# A minibinder against an Acinetobacter DUF2750 protein

A lysine stood where a strand gave way to a helix in the target, a DUF2750 domain-containing protein from Acinetobacter, and a 65-residue minibinder gathered hydrogen bonds around it. Nothing was measured at the bench: every structure and every effect on binding described here was computed.

Target sequence: MDIEKLKAEFEKLKYVEEKLEHLNFDEHLGCYVEKNNGMPVGLAAWVNGAFYGFKQAKDQAVPEGFVLVDKHQLAQLMANMDSFGKKALGDDYVSFADIAEVLDEAQEQK

Starting binder sequence: MSKFSEEEIEKLLNKFLKKFSPEERIAIIAIIEAYVESKKQGEEEKEVEVPKEALIRFKEILKKQ

Backbone model:
């Protein structure tokens, strides 16, 4: 799939569109960067991760590609990942649940 | 209240994402975004839509540990 077409489709996704306000796509780096500093960090890193997943799904003749997951199961999966991350990073680790709540709070105050 | 500022979280997230392959990063971000969406939904919704491939990959990451 042409990358410009793929990018256009990706940018129409609800969770991406809300984040694009503060990002640019850097053609030299081939990824999204923060408008403030031109770096692929912070919000840009989030969007770049999501873009790679979107691209991979499209390369595989994309289905509608979603499943319904019980909210308690989702929370359990995040708790499991927190345990893994804590082992990997030790005391420097920030839980994914805390990260998600900060992001949720920021989005709700738009 | 969050224990960390947005800046601290962005720093940790970027540090954490570097440890994962591009496919793994995508799965992690998709799961976090699904969790955020689940918080936006009312209590009447017991389920949330999650990208299927992201869920599969996320579970694979957990099993490797």
């Amino acid at each position: 799939m042409d990358i410009e077409k793929l990018k256009a489709e990706f940018e129409k996704l609800k969770y991406v569109e809300e984040k694009l306000e503060h990002l640019n796509f850097d053609e030299h780096l081939g990824c999204y960067v923060e408008k403030n500093n031109g770096m692929p960090v912070g919000l840009a890193a989030w969007v770049n991760g999501a873009f790679y997943g979107f691209k991979q799904a499209k390369d595989q003749a994309v289905p509608e590609g979603f499943v319904l997951v019980d909210k308690h199961q989702l929370a359990q999966l995040m708790a499991n990942m927190d345990s893994f991350g804590k082992k990997a990073l030790g005391d420097d680790y920030v839980s994914f649940a805390d990260i998600a709540e900060v992001l949720d709070e920021a989005q709700e105050q738009k | 209240m969050s224990k960390f500022s947005e800046e601290e979280i962005e720093k940790l997230l970027n540090k954490f994402l570097k440890k994962f392959s591009p496919e793994e990063r995508i799965a992690i971000i998709a799961i976090i975004e699904a969790y955020v969406e689940s918080k936006k939904q009312g209590e009447e919704e017991k389920e949330v839509e999650v990208p299927k491939e992201a869920l599969i990959r996320f579970k694979e990451i957990l099993k490797k540990q």

That lysine was the target's Lys71. Beside it, the binder's strand paired with the target's backbone at Val67 and Val69, while its three helices covered a largely hydrophobic target surface that included Met78, Met81, Phe84 and Phe96. Each trial made substitutions in the baseline, the best binder up to that point.

## Trial 1: p.Glu49Val

Glu49, in the binder's strand, only grazed the target's Phe66, Val67 and Leu68. The p.Glu49Val variant was predicted to bind much as before and was not kept. Valine, well suited to strands, rested against Phe66, but that contact apparently added little here.

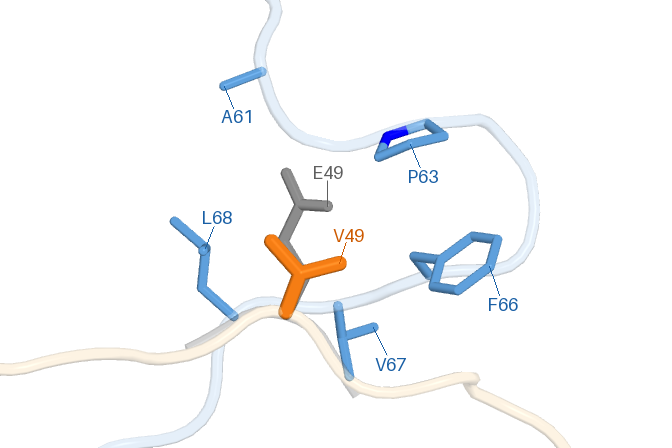
Close-up of p.Glu49Val with target Phe66, Val67 and Leu68, the old binder overlaid on the new pose, with the old side chain gray, the new one orange and target residues blue. Each close-up shows one of several predicted models, with close polar atoms joined by dashes; the discussion ignores those that don't recur across predictions.

## Trial 2: p.Glu6Lys

Glu6, in the binder's first helix, had no steady partner on the target. The computed verdict on p.Glu6Lys was essentially no change, and the baseline stood. Lysine brushed the target's Val102 and Ala106, neither of which offered a charge to complement it.

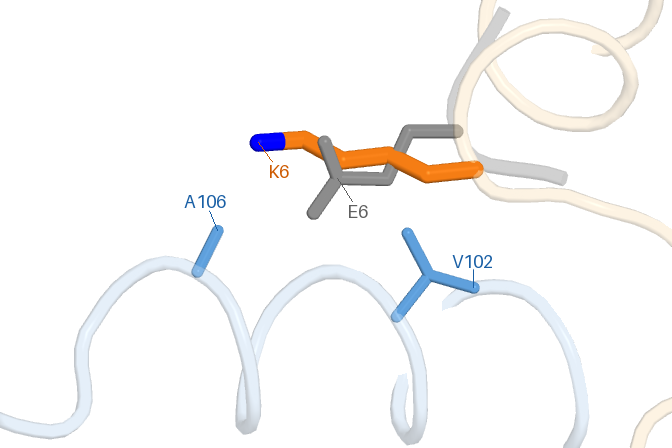
The p.Glu6Lys substitution beside target Val102 and Ala106.

## Trial 3: p.Tyr35Gln, p.Glu45Gly and p.Gln65Leu

Tyr35, in the binder's second helix, lay against target Met78 and Ala100. In the binder's loops, Glu45 made a backbone hydrogen bond to target Lys71, and Gln65 met target Phe84. Our model estimated that the three substitutions together hardly changed binding, so none was kept.

Gln35 retained Met78, Gly45 scarcely reached Lys71, and Leu65 touched target Met81 as well as Phe84. Gains and losses may have offset each other.

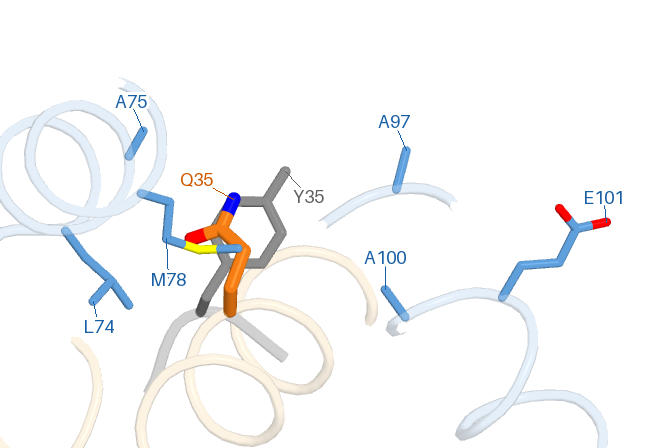
The p.Tyr35Gln substitution with target Leu74, Ala75, Met78 and Ala100.

## Trial 4: p.Ile31Met

Ile31, in the binder's second helix, lightly touched target Leu74 and Met78. In the modelled complex, the p.Ile31Met variant bound more favorably than the baseline and replaced it.

Methionine also reached target Leu77, though all its contacts stayed light. Elsewhere, binder Ser2 and Phe4 gained target Glu101 and Asp98, respectively, while binder Phe16 lost target Phe96. A flexible, unbranched side chain may have let the binder settle differently, but the local contacts did not explain the gain.

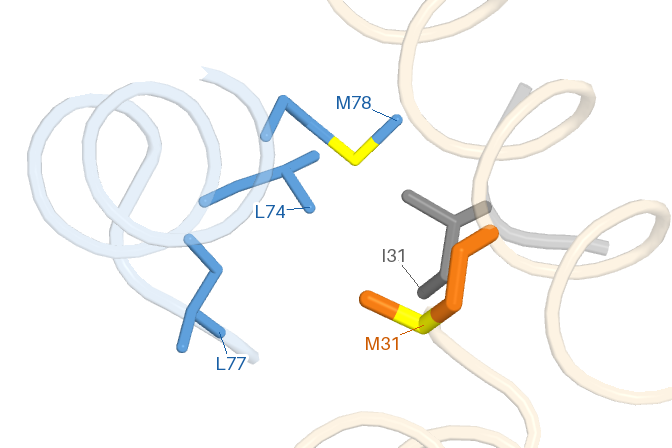
The p.Ile31Met substitution facing target Leu74, Leu77 and Met78.

## Trial 5: p.Val48Met

Val48, in the binder's strand, shared a backbone hydrogen bond with target Val69. Compared with the baseline, p.Val48Met was predicted roughly to preserve affinity and was not adopted. Methionine kept the bond and reached target Leu74, but binder Tyr35 lost that same leucine, suggesting an exchange of contacts with no net benefit.

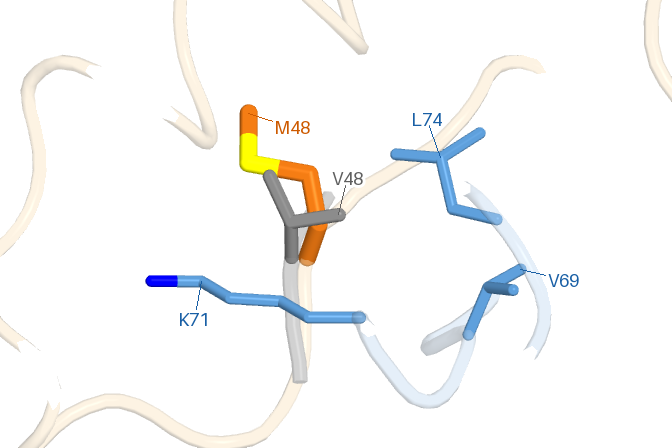
The p.Val48Met substitution near target Val69, Lys71 and Leu74.

## Trial 6: p.Phe4Met

Phe4, in the binder's opening loop, rested on target Val94 and Asp98. For the p.Phe4Met variant, predicted binding was worse, and phenylalanine stayed. Methionine met target Val102 instead, and binder Ser2 lost its contacts with target Glu101 and Glu105. The rigid ring had probably helped seat this end of the chain.

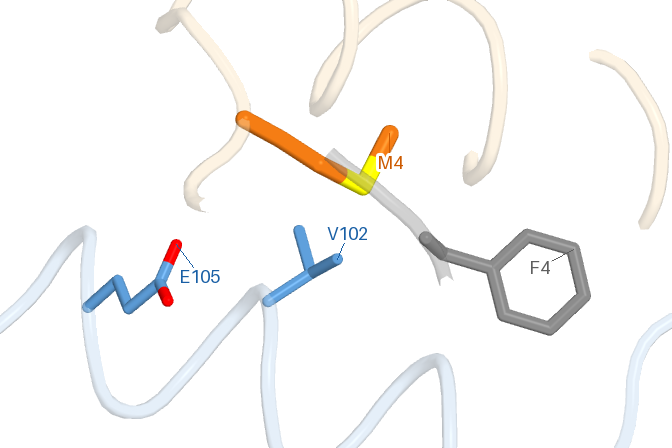
The p.Phe4Met substitution with target Val102 and Glu105, the old binder overlaid on the new pose.

## Trial 7: p.Phe16Ile

Phe16, in the binder's first helix, sat among target Met81, Phe84, Gly85, Leu89 and Tyr93. The prediction for p.Phe16Ile was a loss of binding, and it was discarded.

Isoleucine lay against target Val94 and Ile99 instead, and binder Phe4 lost its partners. The smaller, branched side chain probably could not fill the space the ring had occupied, and the interface rearranged around it.

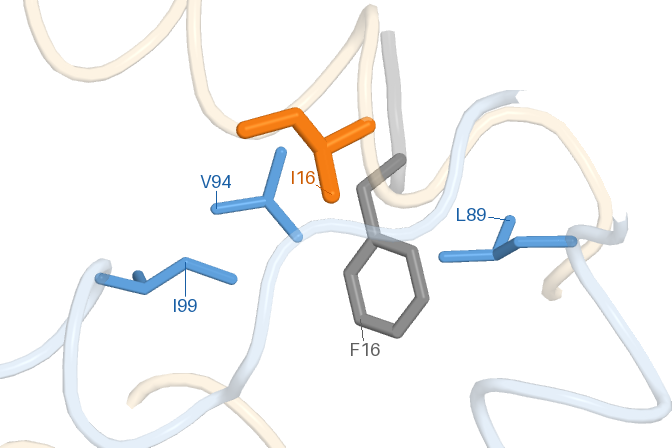
The p.Phe16Ile substitution with target Leu89, Val94 and Ile99, the old binder overlaid on the new pose.

## Trial 8: p.Lys52Glu

Lys52, in the binder's third helix, made a backbone hydrogen bond with target Gly65 and leaned on target Val67. Our model estimated that p.Lys52Glu left binding about the same, so lysine remained. Glutamate reproduced both contacts, presumably because neither depended on charge.

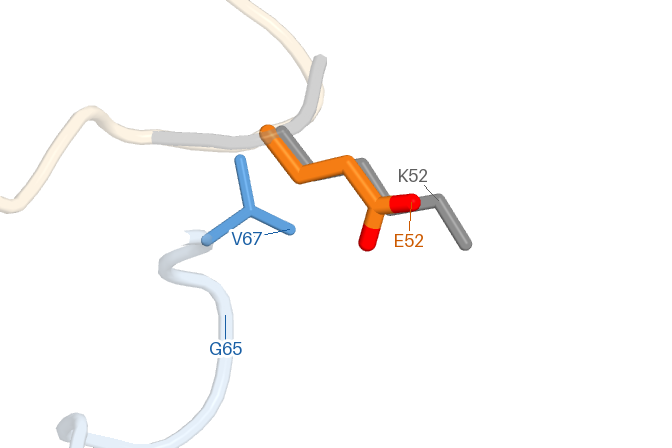
The p.Lys52Glu substitution beside target Gly65 and Val67.

## Trial 9: p.Glu47Tyr

Glu47, in the binder's strand, lay along target Leu68 and Val69. In the computed complex, the p.Glu47Tyr variant bound about as favorably as the baseline, which was retained. Tyrosine kept both neighbors and added target Asp70, a charged partner that probably offered the ring little useful burial.

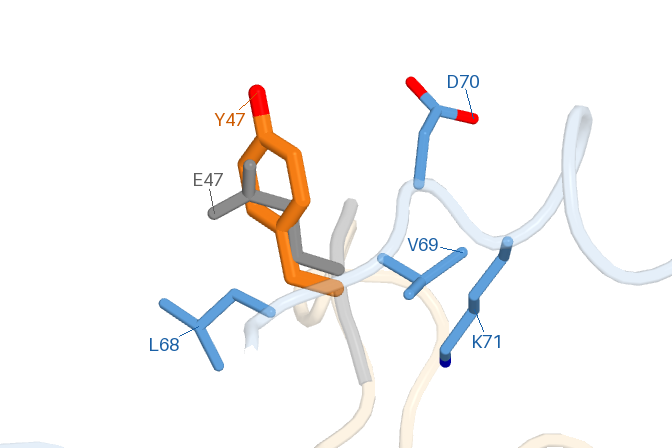
The p.Glu47Tyr substitution along target Leu68, Val69, Asp70 and Lys71.

## Trial 10: p.Lys15Tyr

Lys15, in the binder's first helix, formed a salt bridge with target Asp92. Relative to the baseline, p.Lys15Tyr was predicted to reduce affinity and was dropped. The variant could not be placed reliably, so its contacts were unknown. Losing the charge pair was a plausible cause, since neutral tyrosine could not replace it.

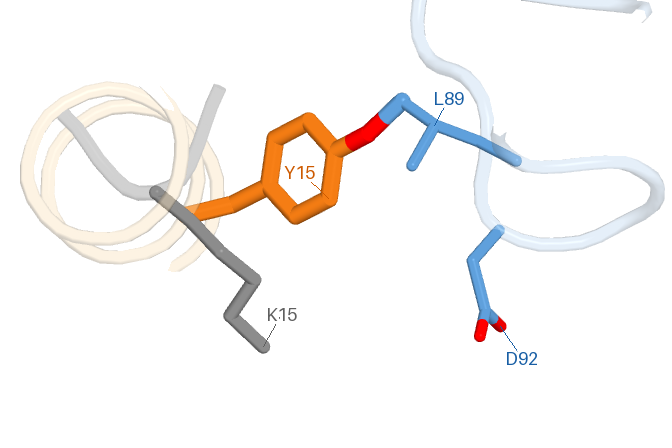
The p.Lys15Tyr substitution with target Leu89 and Asp92.

## Trial 11: p.Lys19Gln

Lys19, at the end of the binder's first helix, touched target Ala88 and Leu89. The p.Lys19Gln variant was expected to bind much like the baseline and was set aside. Glutamine met target Phe84 instead, apparently one polar side chain serving about as well as another on this nonpolar patch.

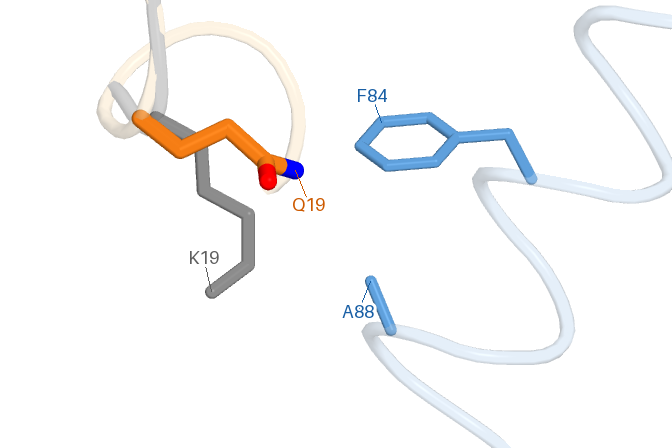
The p.Lys19Gln substitution with target Phe84 and Ala88, the old binder overlaid on the new pose.

## Trial 12: p.Leu12Ala, p.Tyr35Gln and p.Lys52Arg

One residue changed in each binder helix. Leu12 had touched target Asp92 and Val94; Tyr35, target Leu74, Ala75, Met78 and Phe96; and Lys52, target Gly65 and Val67. The computed verdict was no appreciable change, and none was carried forward.

Ala12 kept Val94, Gln35 met target Met78, Phe96 and Ala100, and Arg52 preserved the lysine's contacts. Binder Phe16 and Ile28 gained Phe96, perhaps compensating for the smaller side chains.

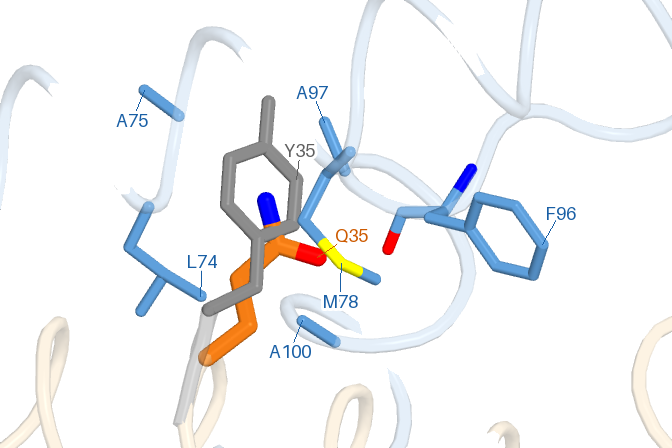
The p.Tyr35Gln substitution with target Leu74, Met78, Phe96 and Ala100.

## Trial 13: p.Ser38Ala

Ser38, in the binder's second helix, lay against target Lys71 and made a backbone hydrogen bond to it. Our model estimated that p.Ser38Ala made little difference to binding, and serine stayed. Alanine kept both interactions, suggesting that the hydroxyl was dispensable.

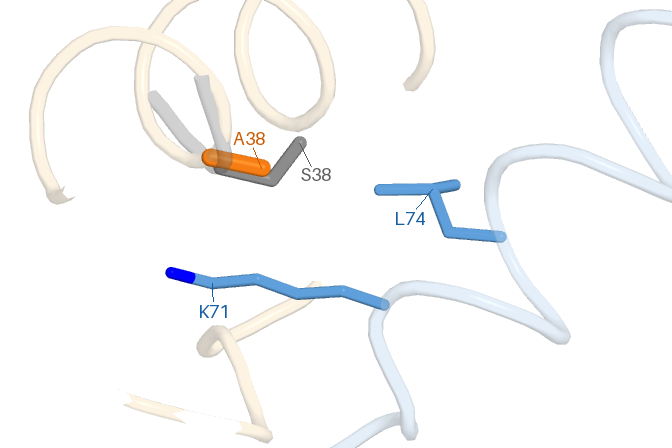
The p.Ser38Ala substitution beside target Lys71 and Leu74.

## Trial 14: p.Met1Ser and p.Glu49Val

The binder's terminal Met1 skimmed target Glu101 and Glu105, while Glu49 in its strand now touched target Pro63. In the modelled complex, the double variant bound more favorably and became the baseline.

Ser1 remained as loosely engaged as methionine, Val49 settled on target Phe66, and binder Tyr35 regained target Ala100. A small polar residue may have suited the acidic neighbors, and valine the aromatic one. Neither could take sole credit: p.Glu49Val had been neutral on an earlier baseline, and p.Met1Ser was never tried alone.

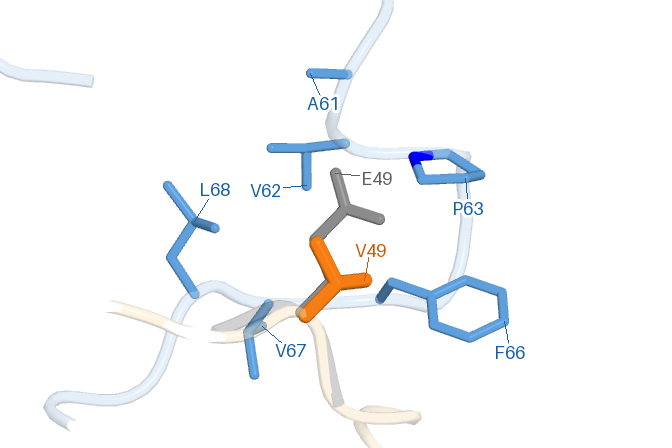
The p.Glu49Val substitution with target Pro63, Phe66, Val67 and Leu68.

## Trial 15: p.Lys19Phe, p.Lys39Arg and p.Gln65Leu

Binder Lys19 rested on target Ala88 and Leu89. Lys39, in the binder's second helix, grazed target Ala100, and the terminal Gln65 now lacked a steady partner. Together, the substitutions were predicted to enhance affinity, and all three entered the baseline.

Phe19 kept the lysine's partners and added target Phe84, while Leu65 covered target Met81 and Phe84. Arg39 lay on Ala100 and formed a salt bridge with target Asp104. Hydrophobic burial and charge pairing could both have helped, but their shares were not separated.

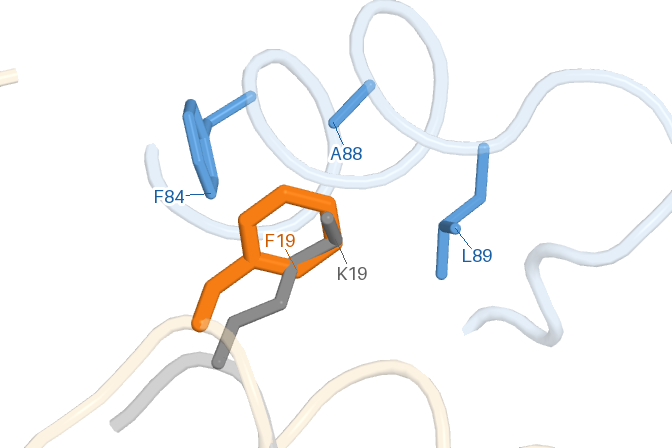
The p.Lys19Phe substitution with target Phe84, Ala88 and Leu89.

## Trial 16: p.Ala34Pro

Ala34, in the binder's second helix, made only glancing contact with target Leu74. For the p.Ala34Pro variant, predicted binding was better, and it became the baseline.

Proline touched Leu74 just as lightly. Binder Ile28, Arg39 and Lys40 gained target Phe96, Ala97 and Asp104, respectively, while binder Ser38 and Gln41 lost hydrogen bonds to target Lys71. Proline lacks the amide hydrogen that a helix normally uses and often bends it, so it may have repositioned this segment.

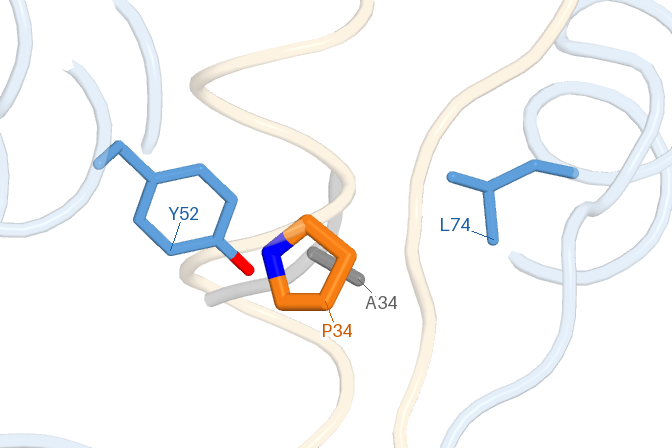
The p.Ala34Pro substitution with target Tyr52 and Leu74, the old binder overlaid on the new pose.

## The resulting design

The best design carried p.Met1Ser, p.Lys19Phe, p.Ile31Met, p.Ala34Pro, p.Lys39Arg, p.Glu49Val and p.Gln65Leu. It was predicted to bind far better than the starting binder, and its interface was modelled with confidence.

Final binder sequence: SSKFSEEEIEKLLNKFLKFFSPEERIAIIAMIEPYVESRKQGEEEKEVVVPKEALIRFKEILKKL

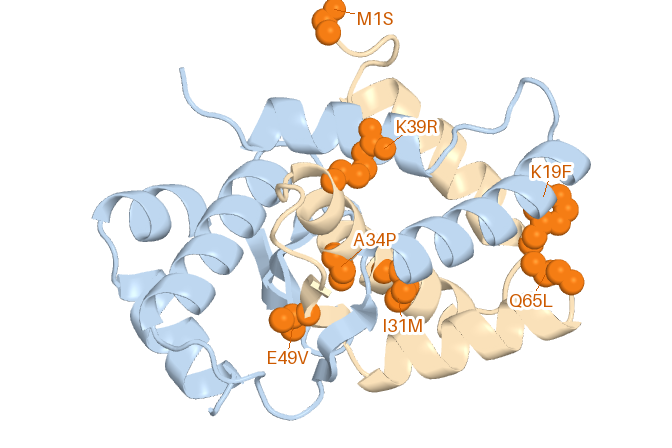
The whole final complex, with the target pale blue, the binder pale orange and side chains that differ from the start as orange spheres.

## What the predictions favored

The clearest preferences were for aromatic rings at binder positions 4 and 16 and a positive charge at 15, opposite target Asp92. The predictions also favored methionine at 31, which ended up against target Met78, and proline at 34, though that benefit may be peculiar to this helix. Binder Ile28, Ile32, Phe58 and Leu62 supplied further hydrophobic contact but were never varied.

Other preferences emerged only in groups. Hydrophobic binder residues at 19 and 65, around target Phe84, were favored together with Arg39, whose salt bridge did not persist in the final design. Binder Ser1 and Val49 were favored as a pair.

Where the binder's backbone made the hydrogen bond, at 38, 48 and 52, the side chains tried made little predicted difference, and extra bulk at 47 brought no benefit. The changes to avoid, according to the predictions, were exchanging binder Phe4 or Phe16 for a nonaromatic side chain, even a hydrophobic one, and giving up the charge of binder Lys15.